Tuning a helical minibinder against a LysR family regulator

The starting design is a 68-residue minibinder whose two helices, joined by a loop, lie against a largely helical surface of a LysR family transcriptional regulator from Lactobacillus. All structures and binding effects described here come from computation, not from measurement.

Target sequence: MNFKQLNYFLVVAEEGQITSAAKRLFVGQPALSYQLKQLEEELGAKLFIRQPYGIELTEAGKKLRDYAGQILTLAKNVQTEITELDRGDSFCGHDRHGRRGSGQSQRDRDQ

Starting design: SRRRRRRIIRAFQELFDALERFERAIREIARRNGFSPRERRRARRAFRQLREETEDGERAAIRFLEAA

The predicted pose of the binder on its target:
């Protein structure tokens, strides 16, 4: 199990369909399906229920969504802190002091 | 700086704490569903791998801080 598989899972849960998730992730649908199957096997639980209109989460799938969401958010916060170290060129921060330091800049970033 | 280093260490600590809570939740589901010995070993390997990836990330971040 790795962060890529957790991200793939969250995108599928959000899209409700494998096809649209694969398109959003820029991966082949067979590769996405394989990674999700590996994740289910590693955790020993079904995460998805197949429906005529798409895919729903099992109880285990809902638990994974909540925890995977927290984990990826925290990982993104770490990445932001690291990016702010490098000359303060980040979407959120501006200099190398760990907090918005001295004199801040006002930066707009898309997204 | 020491302030930035402390912020990154705290951010990783929060991430490790979240991973521990996640492992406990899945182990509880495994207990309720009567996982086989093979399924339990597979789940333990999966969490070990995720923790190792996080530890590698922390080491890389600390090395970057020390080089800067």
């Amino acid at each position: 199990m790795n962060f890529k598989q957790l991200n793939y899972f969250l995108v599928v849960a959000e899209e409700g369909q494998i096809t649209s998730a694969a398109k959003r992730l820029f991966v082949g649908q067979p590769a996405l399906s394989y990674q999700l199957k590996q994740l289910e096997e590693e955790l020993g639980a079904k995460l998805f229920i197949r429906q005529p209109y798409g895919i729903e989460l099992t109880e285990a799938g809902k638990k994974l969504r909540d925890y995977a969401g927290q984990i990826l958010t925290l990982a993104k916060n770490v990445q932001t802190e690291i990016t702010e170290l490098d000359r303060g060129d980040s979407f959120c921060g501006h200099d190398r002091h760990g907090r918005r330091g001295s004199g801040q800049s006002q930066r707009d970033r898309d997204q | 700086s020491r302030r930035r280093r402390r912020r990154i260490i705290r951010a990783f600590q929060e991430l490790f704490d979240a991973l521990e809570r996640f492992e406990r939740a899945i182990r509880e589901i495994a207990r309720r569903n009567g996982f086989s010995p093979r399924e339990r070993r597979r789940a333990r390997r999966a969490f070990r791998q995720l923790r190792e990836e996080t530890e590698d990330g922390e080491r890389a971040a600390i090395r970057f801080l020390e080089a800067a």

The binder's first helix runs along the target from Ala60 to Leu85. Its loop meets target Leu43 and Gly44, and its second helix passes target Glu42 and the N-terminal residues Met1 to Leu6 before reaching Ile82, Leu85 and Asp86. Each trial alters the running best, initially this design, and is compared with it.

Trial 1 makes p.Phe47Val in the second helix, where the phenylalanine rests against target Met1 and Leu43. Incorporating it is predicted to boost affinity greatly. Valine only grazes Met1, and binder Ile29 loses its contact with target Lys63. These losses do not explain the gain, though the ring may have been too bulky for the site. The substitution is carried forward.

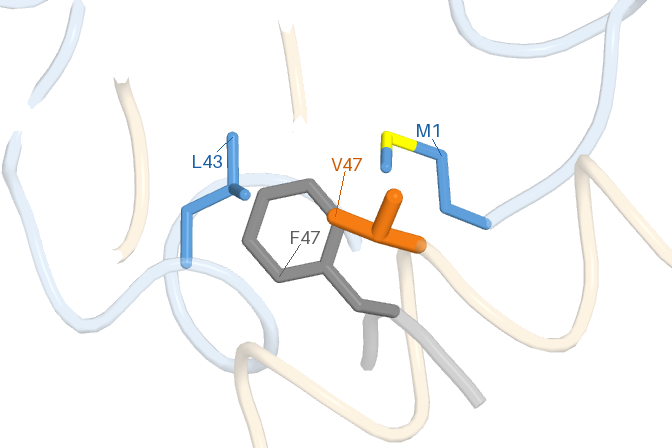
Close-up of p.Phe47Val, with the old side chain in gray, the new one in orange, and target Met1 and Leu43 in blue. Only one of the repeated predictions is pictured each time, with dashes for its possible hydrogen bonds; the description keeps to bonds found in a majority of the models.

Trial 2 makes p.Ala68Leu at the binder's last residue, which has no lasting contact with the target. The predicted direction for binding is sharply downward. The variant cannot be placed reliably on the target, and the contacts offer no explanation. Ala68 stays.

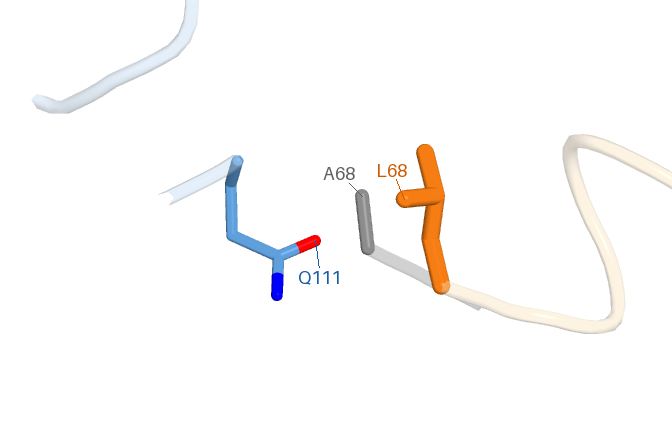
The p.Ala68Leu site, shown with target Gln111.

Trial 3 makes p.Phe22Ala in the first helix, where the ring sits among target Met1, Leu64, Tyr67 and Ile71. The substitution is predicted to weaken binding severely. No dependable bound arrangement emerges, probably because a methyl group cannot fill the hydrophobic space that the ring occupies. Phe22 is retained.

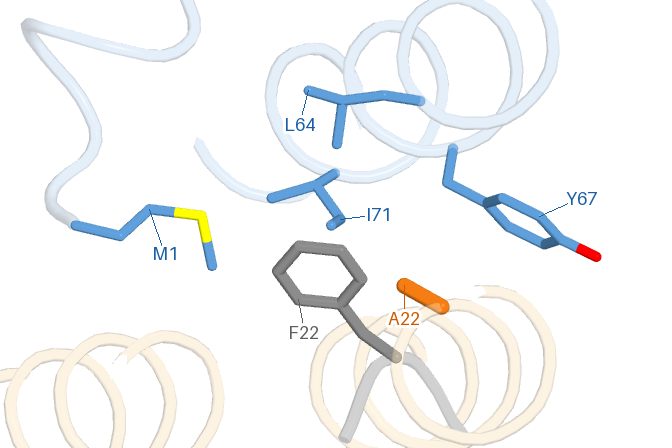
Substitution p.Phe22Ala among target Met1, Leu64, Tyr67 and Ile71.

Trial 4 makes p.Arg7Tyr early in the first helix. This arginine forms a salt bridge with target Glu81 in the starting design, but only brushes it in the running best. With tyrosine, the binder is expected to bind much less tightly. Its placement becomes uncertain, and one possibility is that a positive charge near Glu81 matters even without close contact. Arg7 stays.

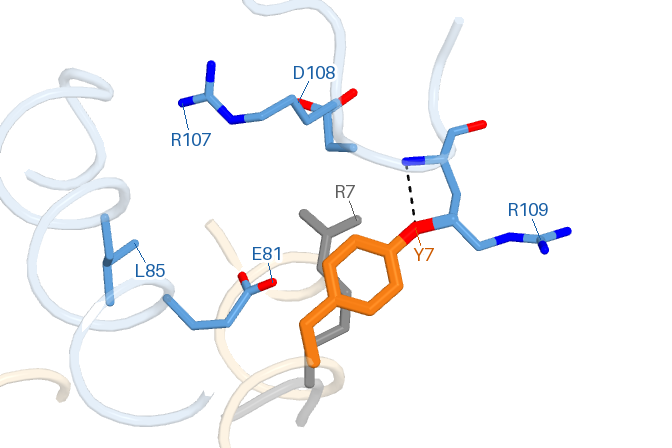
Substitution p.Arg7Tyr with target Glu81, Leu85 and Arg107 to Arg109.

Trial 5 combines p.Glu14Tyr and p.Leu50Lys. Binder Glu14, in the first helix, lightly touches target Leu74, while binder Leu50, in the second, lies against target Asn2, Phe3 and Leu6. In this variant, the modelled interaction is greatly weakened, and no trustworthy complex results. Burying a lysine charge in a hydrophobic patch is a plausible cause, but the tyrosine could also be responsible. Neither is kept.

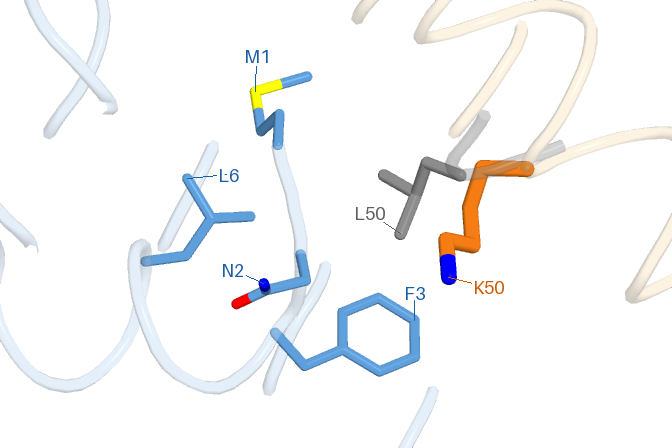
Substitution p.Leu50Lys beside target Met1, Asn2, Phe3 and Leu6.

Trial 6 makes p.Arg4Met near the binder's N terminus, where arginine leans on target Leu85. Incorporating it is predicted to leave affinity about the same. Methionine keeps that contact, and elsewhere binder Phe64 gains target Leu85 while binder Ile8 loses target Ile82. The site seems to use the nonpolar length that both side chains offer, more than the charge. The running best keeps Arg4.

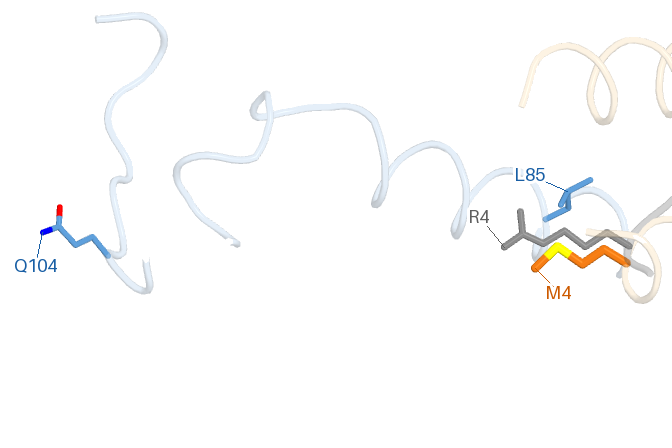
Substitution p.Arg4Met with target Leu85 and Gln104.

Trial 7 makes p.Ala46Met in the second helix, where alanine fits against target Met1 and Glu42. Predicted binding moves steeply downward, and the binder finds no reliable seat. The helix probably approaches the target too closely here to admit a long side chain. Ala46 stays.

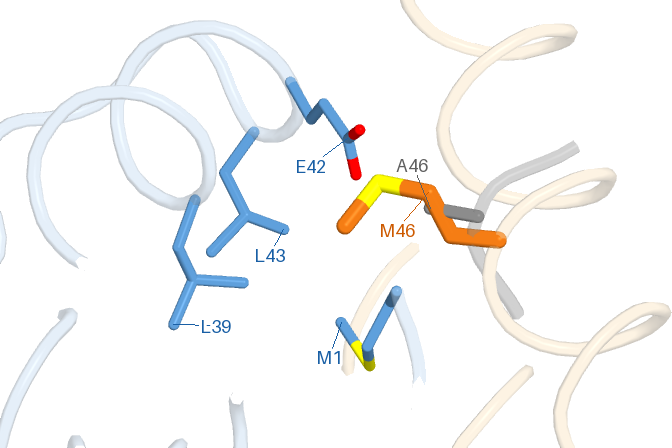
Substitution p.Ala46Met amid target Met1, Leu39, Glu42 and Leu43.

Trial 8 makes p.Ala18Leu in the first helix, where alanine just reaches target Ile71 and Leu74. The computation predicts much weaker binding. Leucine presses against target Tyr67, Gln70, Ile71 and Leu74, but binder Ala11 loses target Val78. The larger residue may wedge the helices apart, so that richer local contact comes at the expense of the overall fit. Ala18 is retained.

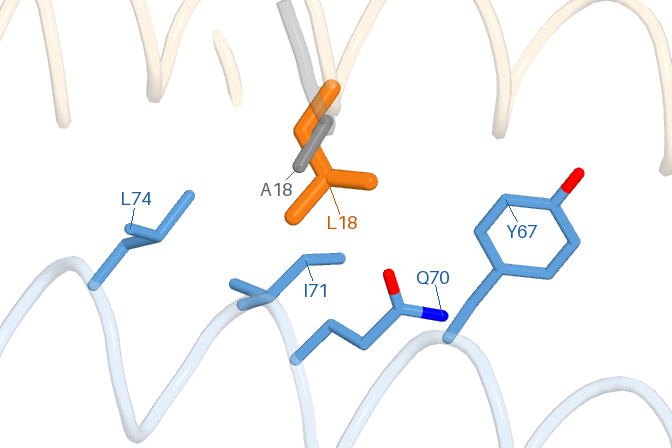
Substitution p.Ala18Leu facing target Tyr67, Gln70, Ile71 and Leu74.

Trial 9 pairs p.Phe22Tyr with p.Glu53Asp. Binder Phe22 contacts target Met1, Leu64, Tyr67 and Ile71, and binder Glu53, in the second helix, rests on target Phe3. With both substitutions, the binder is expected to bind far less tightly, and its position on the target is unresolved. A buried hydroxyl may lack a hydrogen-bond partner, or the shorter aspartate may fall short of Phe3, but the trial cannot separate these effects. Both are discarded.

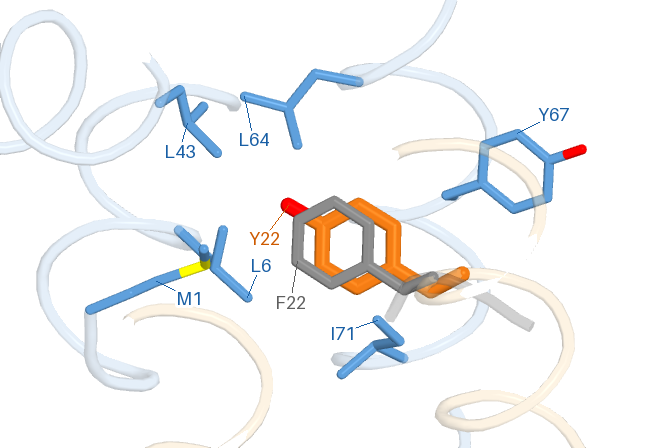
Substitution p.Phe22Tyr with target Met1, Leu6, Leu43, Leu64, Tyr67 and Ile71.

Trial 10 pairs p.Ala11Met with p.Phe64Tyr. Binder Ala11, in the first helix, touches target Val78, and binder Phe64, late in the second, touches target Asp86. In this variant, the predicted interaction is strengthened. Methionine spreads over target Asn77, Val78 and Glu81, while tyrosine meets Ile82 as well as Asp86. Binder Glu53 also gains a hydrogen bond to the backbone of target Phe3, and binder Thr54 settles against that residue. Broader packing is a likely reason, although neither substitution can be credited alone. Both enter the running best.

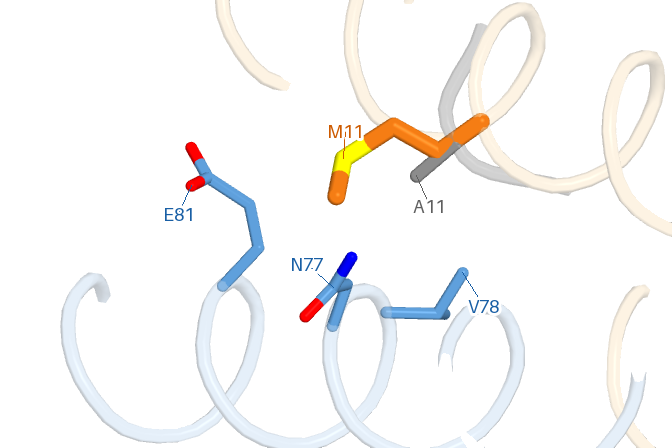
Substitution p.Ala11Met beside target Asn77, Val78 and Glu81.

Trial 11 makes p.Arg21Ala in the first helix, where arginine skims target Tyr67 and Gln70. Incorporating it is not expected to alter affinity appreciably. Alanine lies against Tyr67 and binder Ala18 gains target Gln70, while the newly gained contacts with target Phe3 disappear. The long side chain appears dispensable, or the changes may offset one another. Arg21 stays.

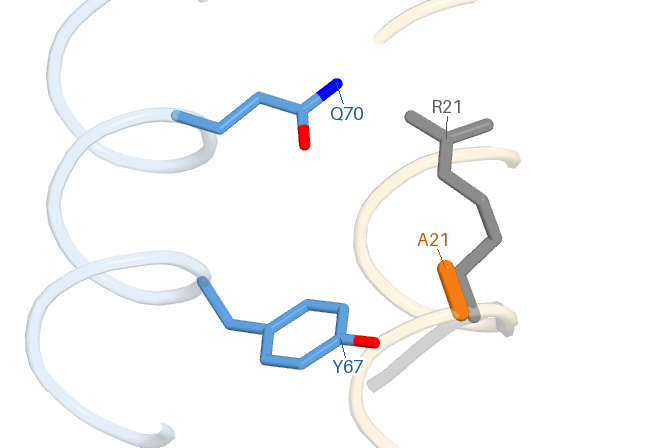
Substitution p.Arg21Ala with target Tyr67 and Gln70.

Trial 12 makes p.Phe22Trp at the ring enclosed by target Met1, Leu64, Tyr67 and Ile71. The computed direction for binding is strongly downward, with no credible bound arrangement. The indole is probably too large for a pocket in which alanine appears too small. Phe22 is retained.

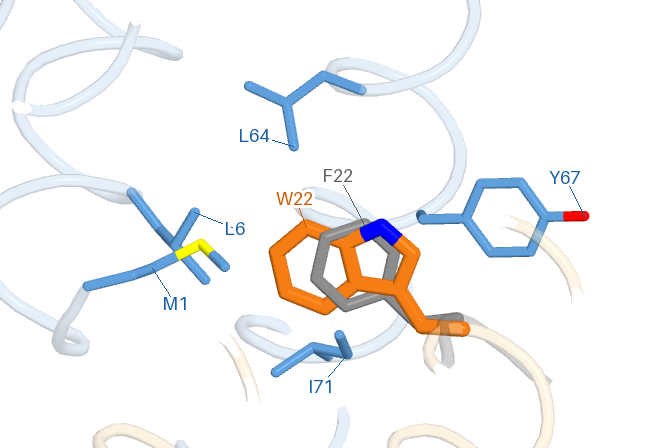
The p.Phe22Trp variant superimposed on the earlier design's pose, with target Met1, Leu6, Leu64, Tyr67 and Ile71.

Trial 13 combines p.Arg21Leu and p.Phe22Leu. The arginine has only glancing contact with target Tyr67 and Gln70, while the phenylalanine fills the pocket just described. The pair is predicted to weaken binding. Both leucines touch Tyr67, and binder Leu22 keeps target Ile71 but misses Met1 and Leu64. Binder Ala61 replaces Tyr64 against target Ile82, and target Phe3 loses its hydrogen bond from binder Glu53 and its contact with Thr54. An underfilled pocket would agree with the other results at position 22, though this trial does not isolate it. Neither substitution is kept.

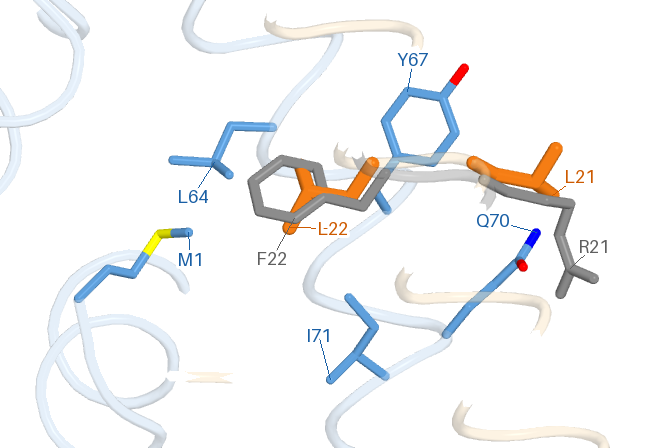
Substitutions p.Arg21Leu and p.Phe22Leu with target Met1, Leu64, Tyr67, Gln70 and Ile71.

Trial 14 combines p.Val47Trp and p.Tyr64His. Binder Val47 grazes target Met1, and binder Tyr64 lies on target Ile82 and Asp86. With these substitutions, the binder is expected to bind less tightly. Tryptophan still scarcely reaches Met1, histidine exchanges the tyrosine's packing for a hydrogen bond to Asp86, and binder Arg4 gains a salt bridge with target Glu81. Unproductive bulk or lost packing may outweigh the new polar contacts. The running best is unchanged.

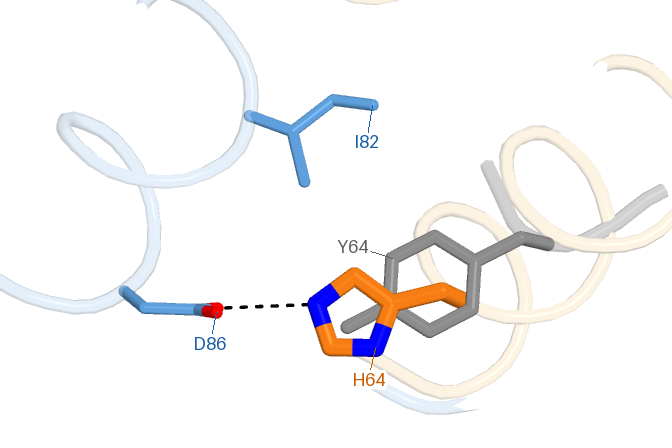
Substitution p.Tyr64His with target Ile82 and Asp86.

Trial 15 combines p.Val47Leu and p.Tyr64His, again replacing the valine near target Met1 and the tyrosine on target Ile82 and Asp86. In this variant, the modelled interaction is roughly preserved. Leucine makes fuller contact with Met1, histidine both rests on Asp86 and hydrogen bonds to it, and binder Ala61 gains target Ile82. Only position 47 differs from the preceding variant, which suggests, as trial 1 does, that an aliphatic residue suits it better than a large aromatic one. Val47 and Tyr64 stay.

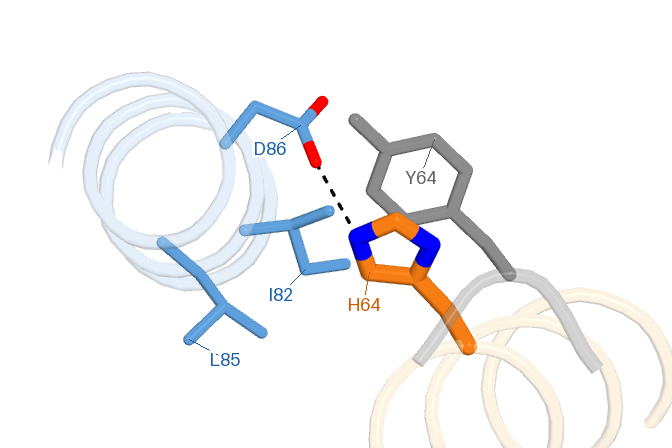
Substitution p.Tyr64His with target Ile82, Leu85 and Asp86.

Trial 16 makes p.Arg42Tyr early in the second helix, where arginine hydrogen bonds to the backbone of target Glu41 and lies along target Glu42. Incorporating it is predicted to reduce affinity. Tyrosine loses that bond and hardly meets Glu42. Binder Ala46 and Leu50 gain contacts with target Met1, but the binder's Glu53 hydrogen bond and Thr54 contact with target Phe3 are lost, as is its Tyr64 contact with target Ile82. A flexible, positive side chain probably suits this acidic patch better. Arg42 stays.

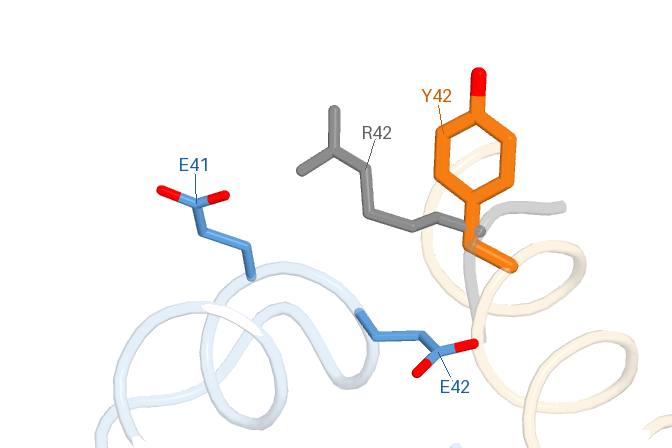
Substitution p.Arg42Tyr beside target Glu41 and Glu42.

Trial 17 makes p.Leu19Ile in the first helix, where leucine contacts target Ile71. The predicted direction for binding is upward. Isoleucine keeps the same partner, while binder Arg21 settles onto target Tyr67 and binder Ile29 onto target Ala60. The local contact does not explain the gain, but branching nearer the backbone may adjust how the helix sits. The substitution is carried forward.

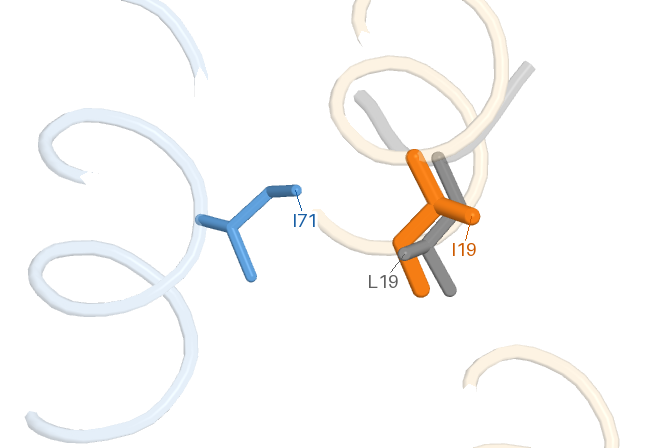
Substitution p.Leu19Ile against target Ile71.

The overall best design carries p.Ala11Met, p.Leu19Ile, p.Phe47Val and p.Phe64Tyr. It is predicted to bind far better than the starting design, and its interface is modelled with confidence.

Final design: SRRRRRRIIRMFQELFDAIERFERAIREIARRNGFSPRERRRARRAVRQLREETEDGERAAIRYLEAA

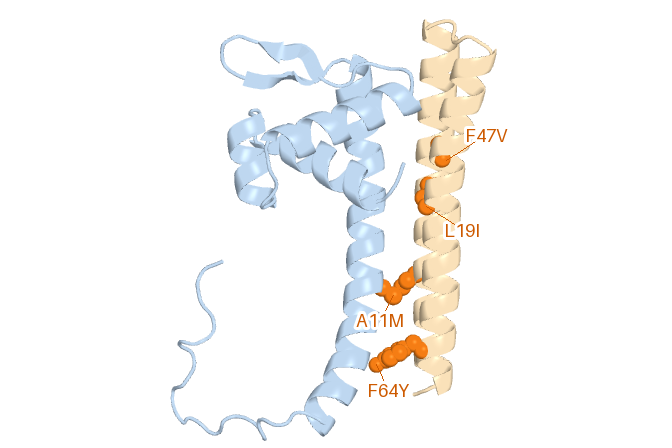
The whole final complex, with the target in pale blue, the binder in pale orange, and side chains that differ from the start as orange spheres.

For this target, the predictions favor a hydrophobic first-helix face, with binder Met11, Phe12, Leu15 and Ile19 along target Ile71 to Val78. They favor phenylalanine at binder position 22, reaching target Met1, Leu64, Tyr67 and Ile71. On the binder's second helix, they favor a modest aliphatic residue at 47, Leu50 and Glu53 against target Phe3, and Tyr64 near target Asp86, although the support for Tyr64 and Met11 is joint. Arginine is preferred to tyrosine at binder positions 7 and 42, near the target's glutamates, while positions 4 and 21 appear more tolerant. The predictions argue against bulky replacements for binder Ala18 and Ala46, leucine at 68, large aromatics at 47, and either shrinking or enlarging Phe22. Less certainly, they also disfavor a charge at position 50.